# Reshaping a minibinder against ribosome-binding factor A

The binder covers a stretch of ribosome-binding factor A, here from Bacteria candidate phyla, that takes in a helix near the N-terminus, neighbouring strands and the C-terminal helix. The structures and binding effects below are all computed predictions and may be mistaken.

Target sequence: MATNRIKQINALLQSQLSRLLLKELDFKEGIIATVIKVDTTKDLSICRVFLSVMPEKETRETLKFLRRNVVSLQMALNKKVFLRKTPKLVFLPYQETEEIRVEKLLEEL

Starting binder, 85 residues: MFSSSSPSAEEIKEVVRKLVKKLEKAGQLSPENSKKMVEEFFKFLSKNPNPKKLVKFFRKLAKKYGVDPPYIPFAVLQFADIILQ

Predicted starting complex, target first:
Amino acid sequence: MATNRIKQINALLQSQLSRLLLKELDFKEGIIATVIKVDTTKDLSICRVFLSVMPEKETRETLKFLRRNVVSLQMALNKKVFLRKTPKLVFLPYQETEEIRVEKLLEEL
Amino acid sequence: MFSSSSPSAEEIKEVVRKLVKKLEKAGQLSPENSKKMVEEFFKFLSKNPNPKKLVKFFRKLAKKYGVDPPYIPFAVLQFADIILQ
């Protein structure tokens, strides 16, 4: 099923993006930016990356930083994943109650 | 899938150092507690536990060393995303 393959692609992209954000970017000191989920279109053209930023007041500036670096992130991602095509990254703030949703994800481990 | 294979012990150590440092820089760990947390994690890692146990232990240590509850799920999720893939 195409849905099962997209779930696998989302898991791969979330893992690789989490690595890249940890290892390849120099965020402002004291910032923790975490990928909460990714949502990739079935044609692999767009990957929506939903982020939570701690502290929350830094969210706008952190998203701006990511958008300024998107080309280098896409190049790095392309080197790490072997997909039919590497989707364009769109960085978005996480809009649900963060503590409840993230805690639920951790319980599923 | 190049990056979806199990990470080496050395990659796991690097990720832990980086995450603990980020928590320290966020005011969540003293430098002393950061060092203790990393050392304690590495001792557990040397027993070669499975990756799910590593994630659970990282969460346990973050709580033990007083990381504020709002920070814990995000640091643990980033750790899990990297090592469980």

The binder's fourth helix reaches all three regions, while its first lies against target L22, K23 and I32. Each mutant is built from and compared with the incumbent, the best design so far.

## P73I

Would P73I be a gain or a loss for binding? A predicted gain. Binder P73, in the fourth helix, rests on target V102, and isoleucine extends that contact to E103. A larger nonpolar side chain probably covers the target's C-terminal helix better. This mutant becomes the incumbent.

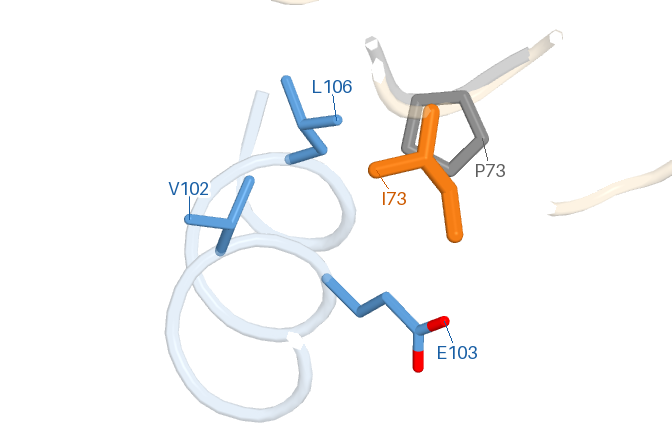
P73I beside target V102, E103 and L106, with the old side chain gray, the new one orange and target residues blue. Only one of the repeated predictions is pictured each time, with dashes for its possible hydrogen bonds; only those that persist from model to model count as bonds in the text.

## P70K

What would you expect from P70K? Stronger binding, probably. Lysine keeps the proline's contact with target M54 and adds salt bridges to E56 and E99. Complementary charge may help, as may removing proline from the fourth helix. The replacement is kept.

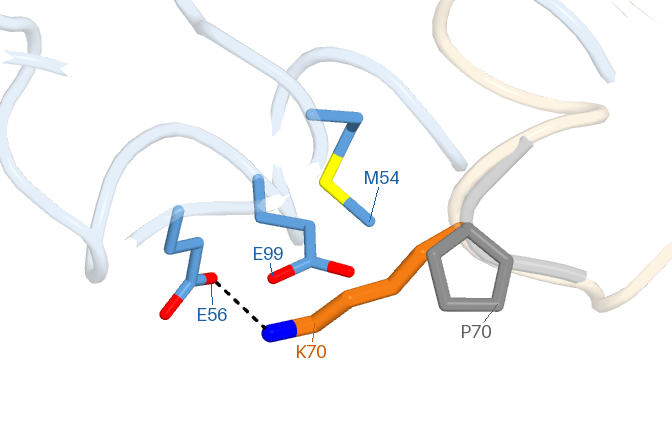
P70K with target M54, E56 and E99.

## F2P

How does F2P alter the interaction? It is diminished in the model. F2, in the binder's N-terminal loop, lies against target I9, L12 and L83, whereas proline finds no lasting partner. Uncovering that greasy patch is a plausible cost, and F2 stays.

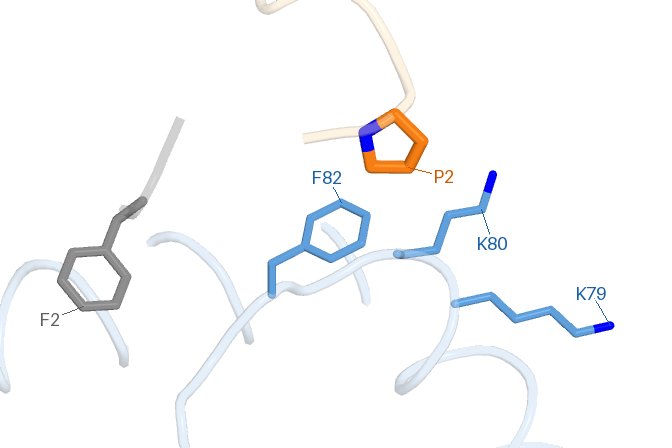
F2P near target K79, K80 and F82, with the old binder laid onto the new pose.

## F2H/L23F/A26E/L77D

What does F2H/L23F/A26E/L77D do to the strength of the complex? It is predicted to weaken it greatly, and no reliable binding arrangement emerges. In the incumbent, binder L23 and A26 meet target I32 and G30, and binder L77 sits on target T34, I36 and V102. Burying aspartate there could be costly, but so could crowding the first helix or losing F2. The mutant is discarded without singling out a cause.

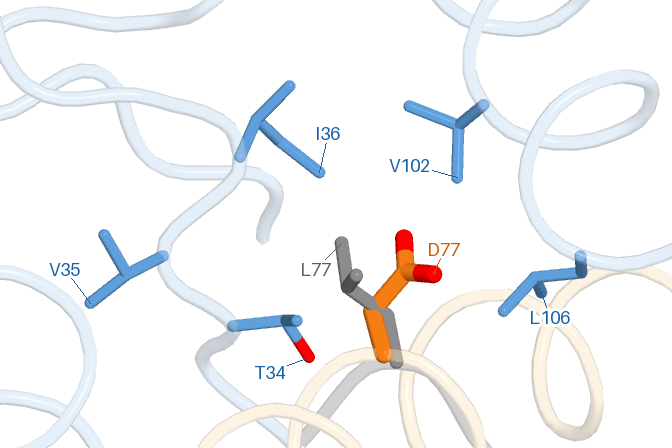
L77D with target T34, V35, I36, V102 and L106, the mutant laid onto the earlier design's pose.

## V15M/K18Y/Q78F/D81T

Does V15M/K18Y/Q78F/D81T improve binding? No, predicted binding is far worse. Binder M15 and Y18 still touch target L22, though Y18 lets go of K23. Binder F78 reaches target A33 and T34 but gives up a hydrogen bond to the S18 backbone, and T81 loses the aspartate's bonds to target Q14, S15 and S18. The lost polar network is a likely culprit, though no replacement is isolated. None is kept.

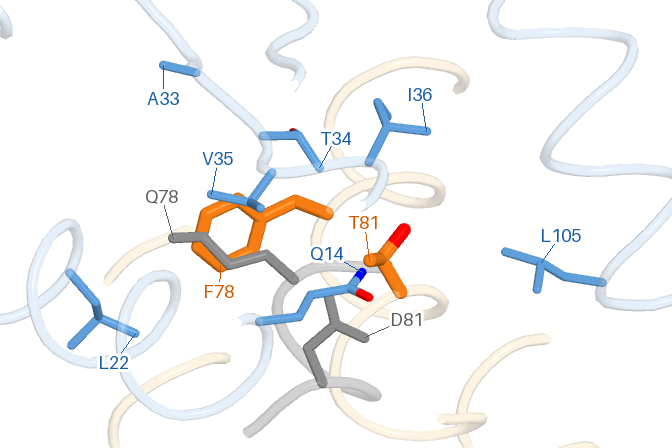
Q78F and D81T with target Q14, L22, A33, T34, V35, I36 and L105.

## I73H

Would I73H be a gain or a loss? Neither, by prediction. Histidine stays on target V102 and trades E103 for E99, so the position seems to tolerate a polar ring. The incumbent keeps isoleucine.

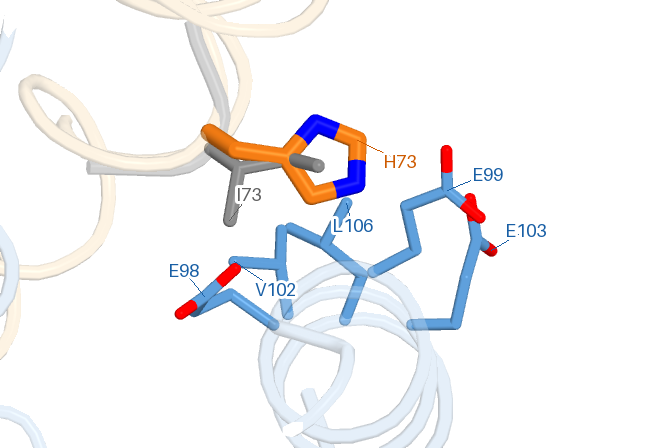
I73H with target E98, E99, V102, E103 and L106.

## F74L

What would you expect if F74L were tested against the target? Tighter binding, probably. Binder F74 lies across target T34, I36, S52, M54 and Y94. Leucine gives up I36 and Y94, picks up I32 and V53, and retains the backbone hydrogen bond to T34. Its branched shape may fit the strands better than a flat ring. The gain comes despite binder K70 losing its salt bridges, which suggests they are dispensable. L74 joins the incumbent.

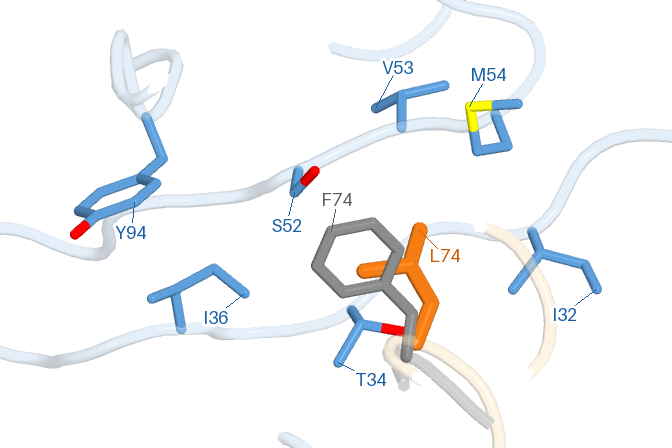
F74L with target I32, T34, I36, S52, V53, M54 and Y94.

## Y71L

How does Y71L change the interaction? The model has it diminished. Leucine touches target I32 and M54 just as tyrosine does, but binder K22 and L23 lose I32, and binder L74 loses V53. The larger ring may support the packing around it, so Y71 stays.

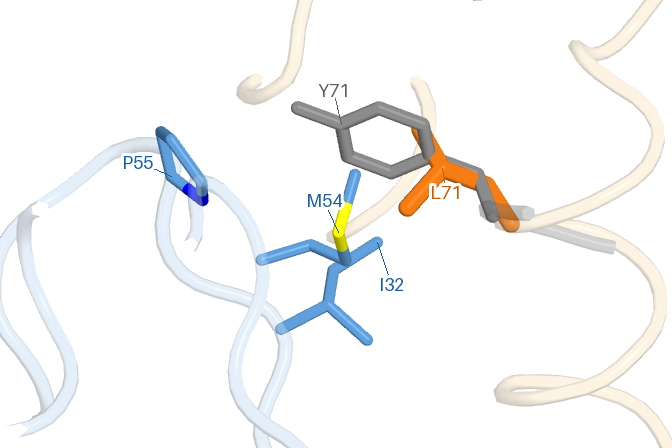
Y71L with target I32, M54 and P55.

## L74D

What does L74D do to the strength of the complex? It weakens it sharply in the prediction, leaving no dependable placement for the binder. Leucine nestles among target I32, V53 and M54, where a carboxylate would probably shed water with little compensation. The replacement is rejected.

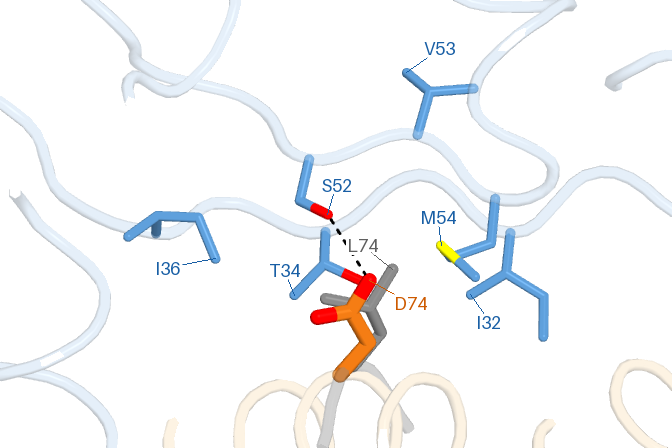
L74D with target I32, T34, I36, S52, V53 and M54.

## E11L/K52M/I73L/L74Y

Does E11L/K52M/I73L/L74Y improve binding? No, it is expected to make binding much worse. Binder L11 forfeits the glutamate's salt bridges to target R19 and K23. Binder M52 loses a glancing contact with target L109, and L73 comes off target V102. Binder Y74 hydrogen-bonds to target S52 and reaches I36 but leaves I32 and V53. Several losses coincide, so none can take the blame alone, and the incumbent stands.

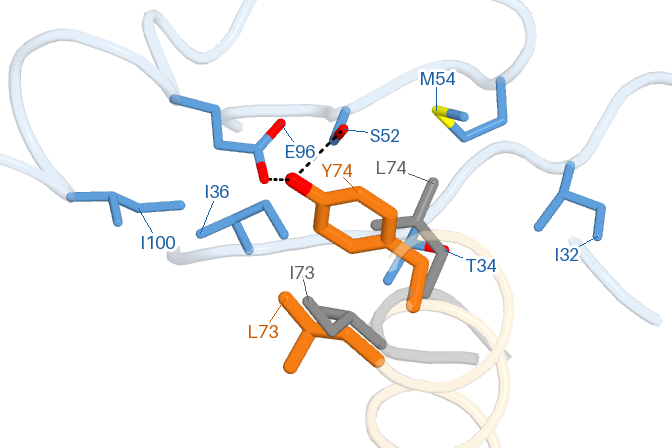
L74Y and I73L with target I32, T34, I36, S52, M54, E96 and I100.

## S4N

Is S4N a gain or a loss for binding? Neither one, in the model. Serine and asparagine alike make no persistent target contact from the binder's N-terminal loop. S4 remains.

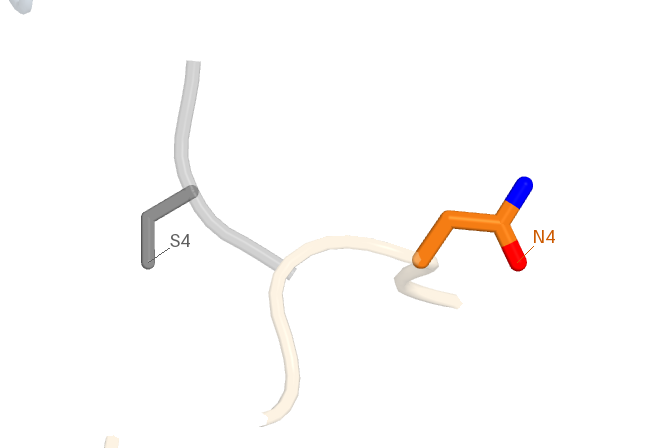
S4N, with the old binder laid onto the new pose and no target residue close enough to draw.

## E11P

What would you expect from E11P? Weaker binding, likely. Binder E11 pairs with target R19 and K23, and proline engages neither. Neighbouring binder E14 also loses its bridge to K23. Both the missing charge and proline's strain on the first helix could contribute, so E11 is retained.

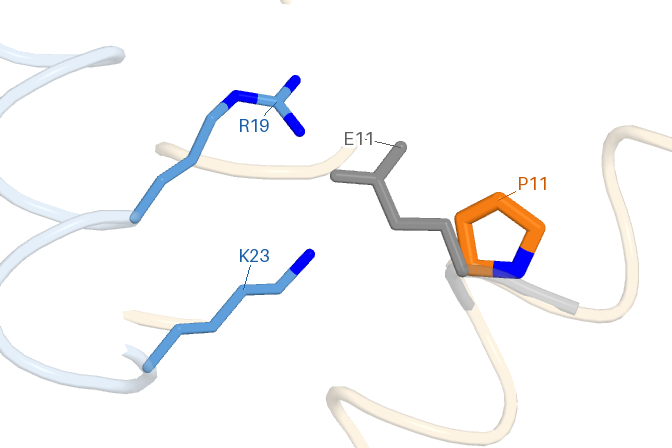
E11P with target R19 and K23.

## F2I

How does F2I alter the interaction? Its predicted strength is essentially unaltered. Binder F2 here touches target L12, while isoleucine only grazes F82. That contact therefore seems expendable, and the earlier proline penalty may owe more to loop shape or lost bulk than to the ring. F2 stays.

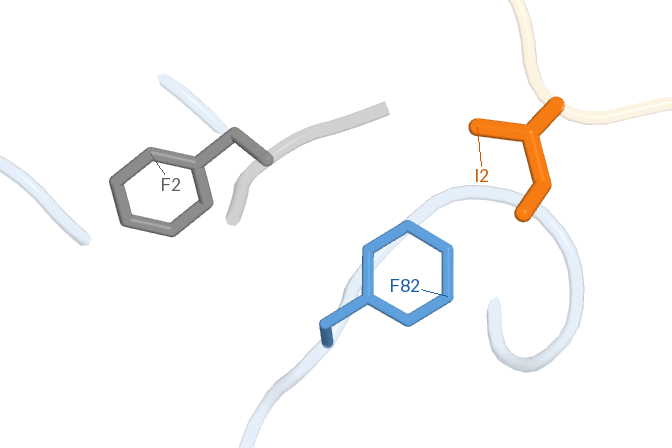
F2I near target F82, with the old binder laid onto the new pose.

## S46E

What does S46E do to the strength of the complex? Nothing notable is predicted. This position in the binder's second helix has no stable target contact with either side chain, so the added charge has no evident partner. The incumbent is unchanged.

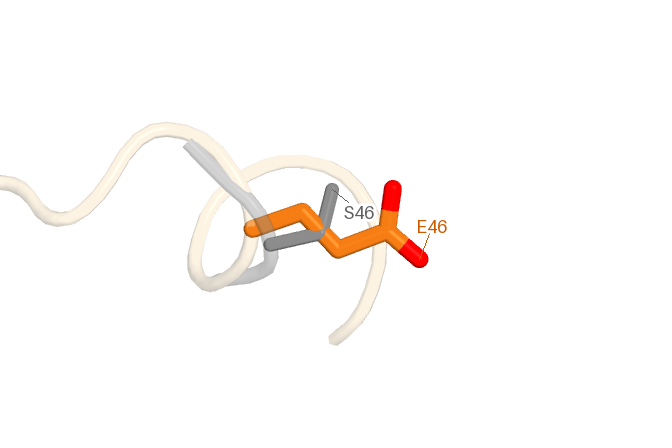
S46E, with no target residue close enough to draw.

## D81N

Does D81N improve binding? No, it is computed to be roughly neutral. Asparagine preserves the binder's hydrogen bonds to target Q14, S15 and S18, and its amide, able to donate as well as accept, adds one to the V35 backbone. The site apparently needs no negative charge, but the extra bond brings no clear benefit. The incumbent keeps D81.

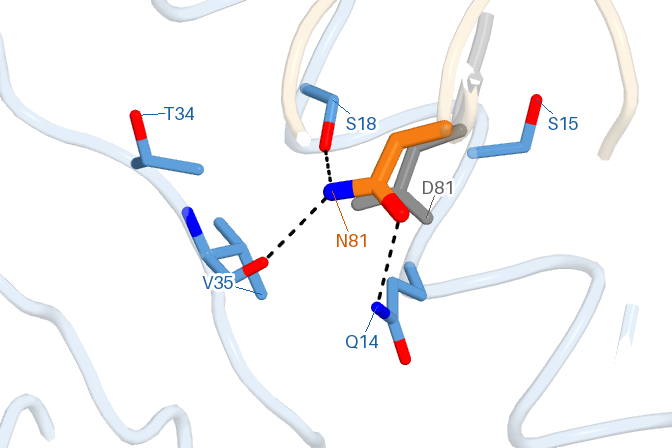
D81N with target Q14, S15, S18, T34 and V35.

## R59K/K70Y/L77I/D81N

Would R59K/K70Y/L77I/D81N be a gain or a loss? A gain, the model predicts. Binder K59 and Y70 keep their predecessors' contacts with target L106 and M54, respectively. Binder I77 settles onto target T34 and I36, which leucine only brushes in the incumbent, and N81 again bonds to the V35 backbone. Since D81N alone is neutral, the gain probably involves the other replacements. Closer packing at 77 is one candidate, but it is not isolated. All four are carried forward.

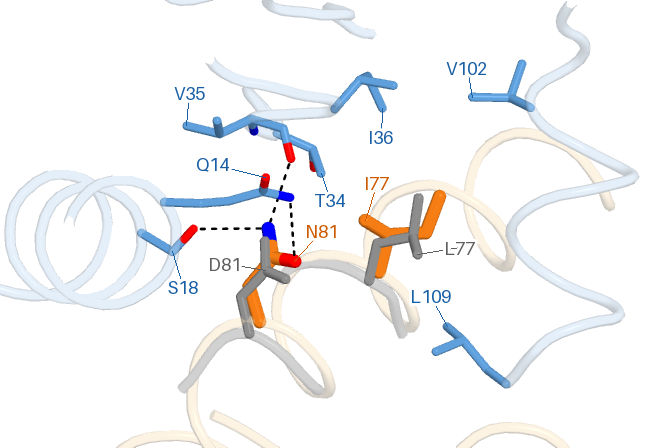
D81N and L77I with target Q14, S18, T34, V35, I36, V102 and L109.

## L74K

What would you expect from L74K? Most likely, weaker binding. Lysine gains a hydrogen bond to target S52 and a salt bridge to E96, but loses leucine's packing against T34 and V53. Its long chain may carry the charge out to a partner, as aspartate cannot, yet this apparently fails to repay the lost fit. L74 stays.

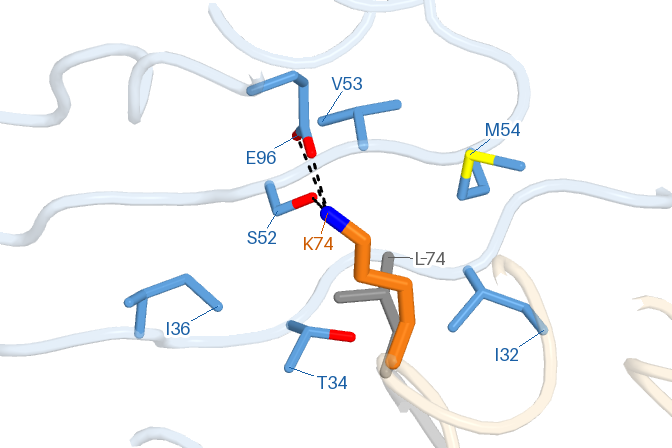
L74K with target I32, T34, I36, S52, V53, M54 and E96.

## E14A

How does E14A alter the interaction? It leaves predicted binding about the same. Alanine drops binder E14's salt bridge to target K23, perhaps cheaply because binder E11 also pairs with that lysine in the incumbent. The replacement is not adopted.

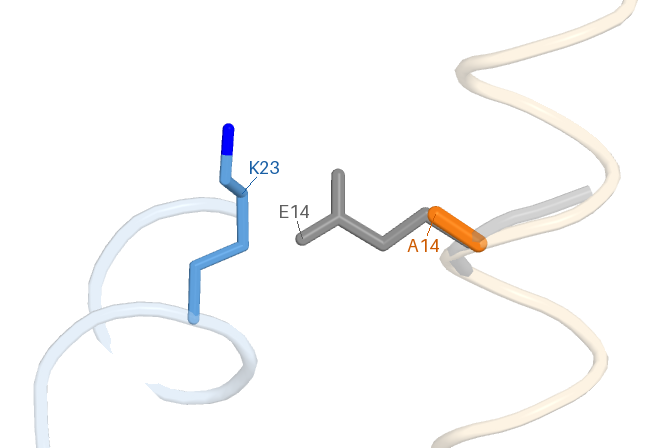
E14A with target K23.

## What this target wants from a binder

The best design is the incumbent formed by R59K/K70Y/L77I/D81N. Relative to the start it carries R59K/P70Y/P73I/F74L/L77I/D81N, and it is predicted to bind far better, with a confidently modelled interface.

Final binder: MFSSSSPSAEEIKEVVRKLVKKLEKAGQLSPENSKKMVEEFFKFLSKNPNPKKLVKFFKKLAKKYGVDPYYIILAVIQFANIILQ

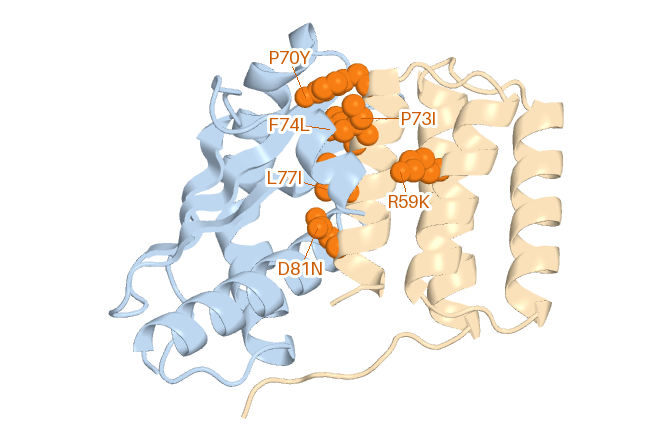
The whole final complex, with the target pale blue, the binder pale orange and side chains that differ from the start as orange spheres.

The predictions favor a fourth helix that lays well-fitted, uncharged side chains across the target's strands. At binder position 74, against target T34, S52, V53 and M54, leucine beats phenylalanine, lysine and especially aspartate. Binder 71 prefers tyrosine to leucine over target I32 and M54. Binder 73, on target V102, prefers isoleucine to proline and also tolerates histidine. Tyrosine at 70 and isoleucine at 77 belong to the best design, though their separate contributions are unknown.

Along the target's N-terminal helix, the predictions favor aspartate or asparagine at binder 81 for hydrogen bonds to target Q14 and S18, and glutamate at binder 11 facing target R19 and K23. The binder's first helix also covers target L22 throughout the final interface's neighbouring turns, while binder 4, 14 and 46 accept the replacements tried.

The modelled results argue against charge at binder 74, against proline at 2 or 11, and more tentatively against aspartate at 77 or stripping the hydrogen bonds at 78 and 81. An added polar contact does not by itself predict a better binder, particularly when it displaces close nonpolar packing.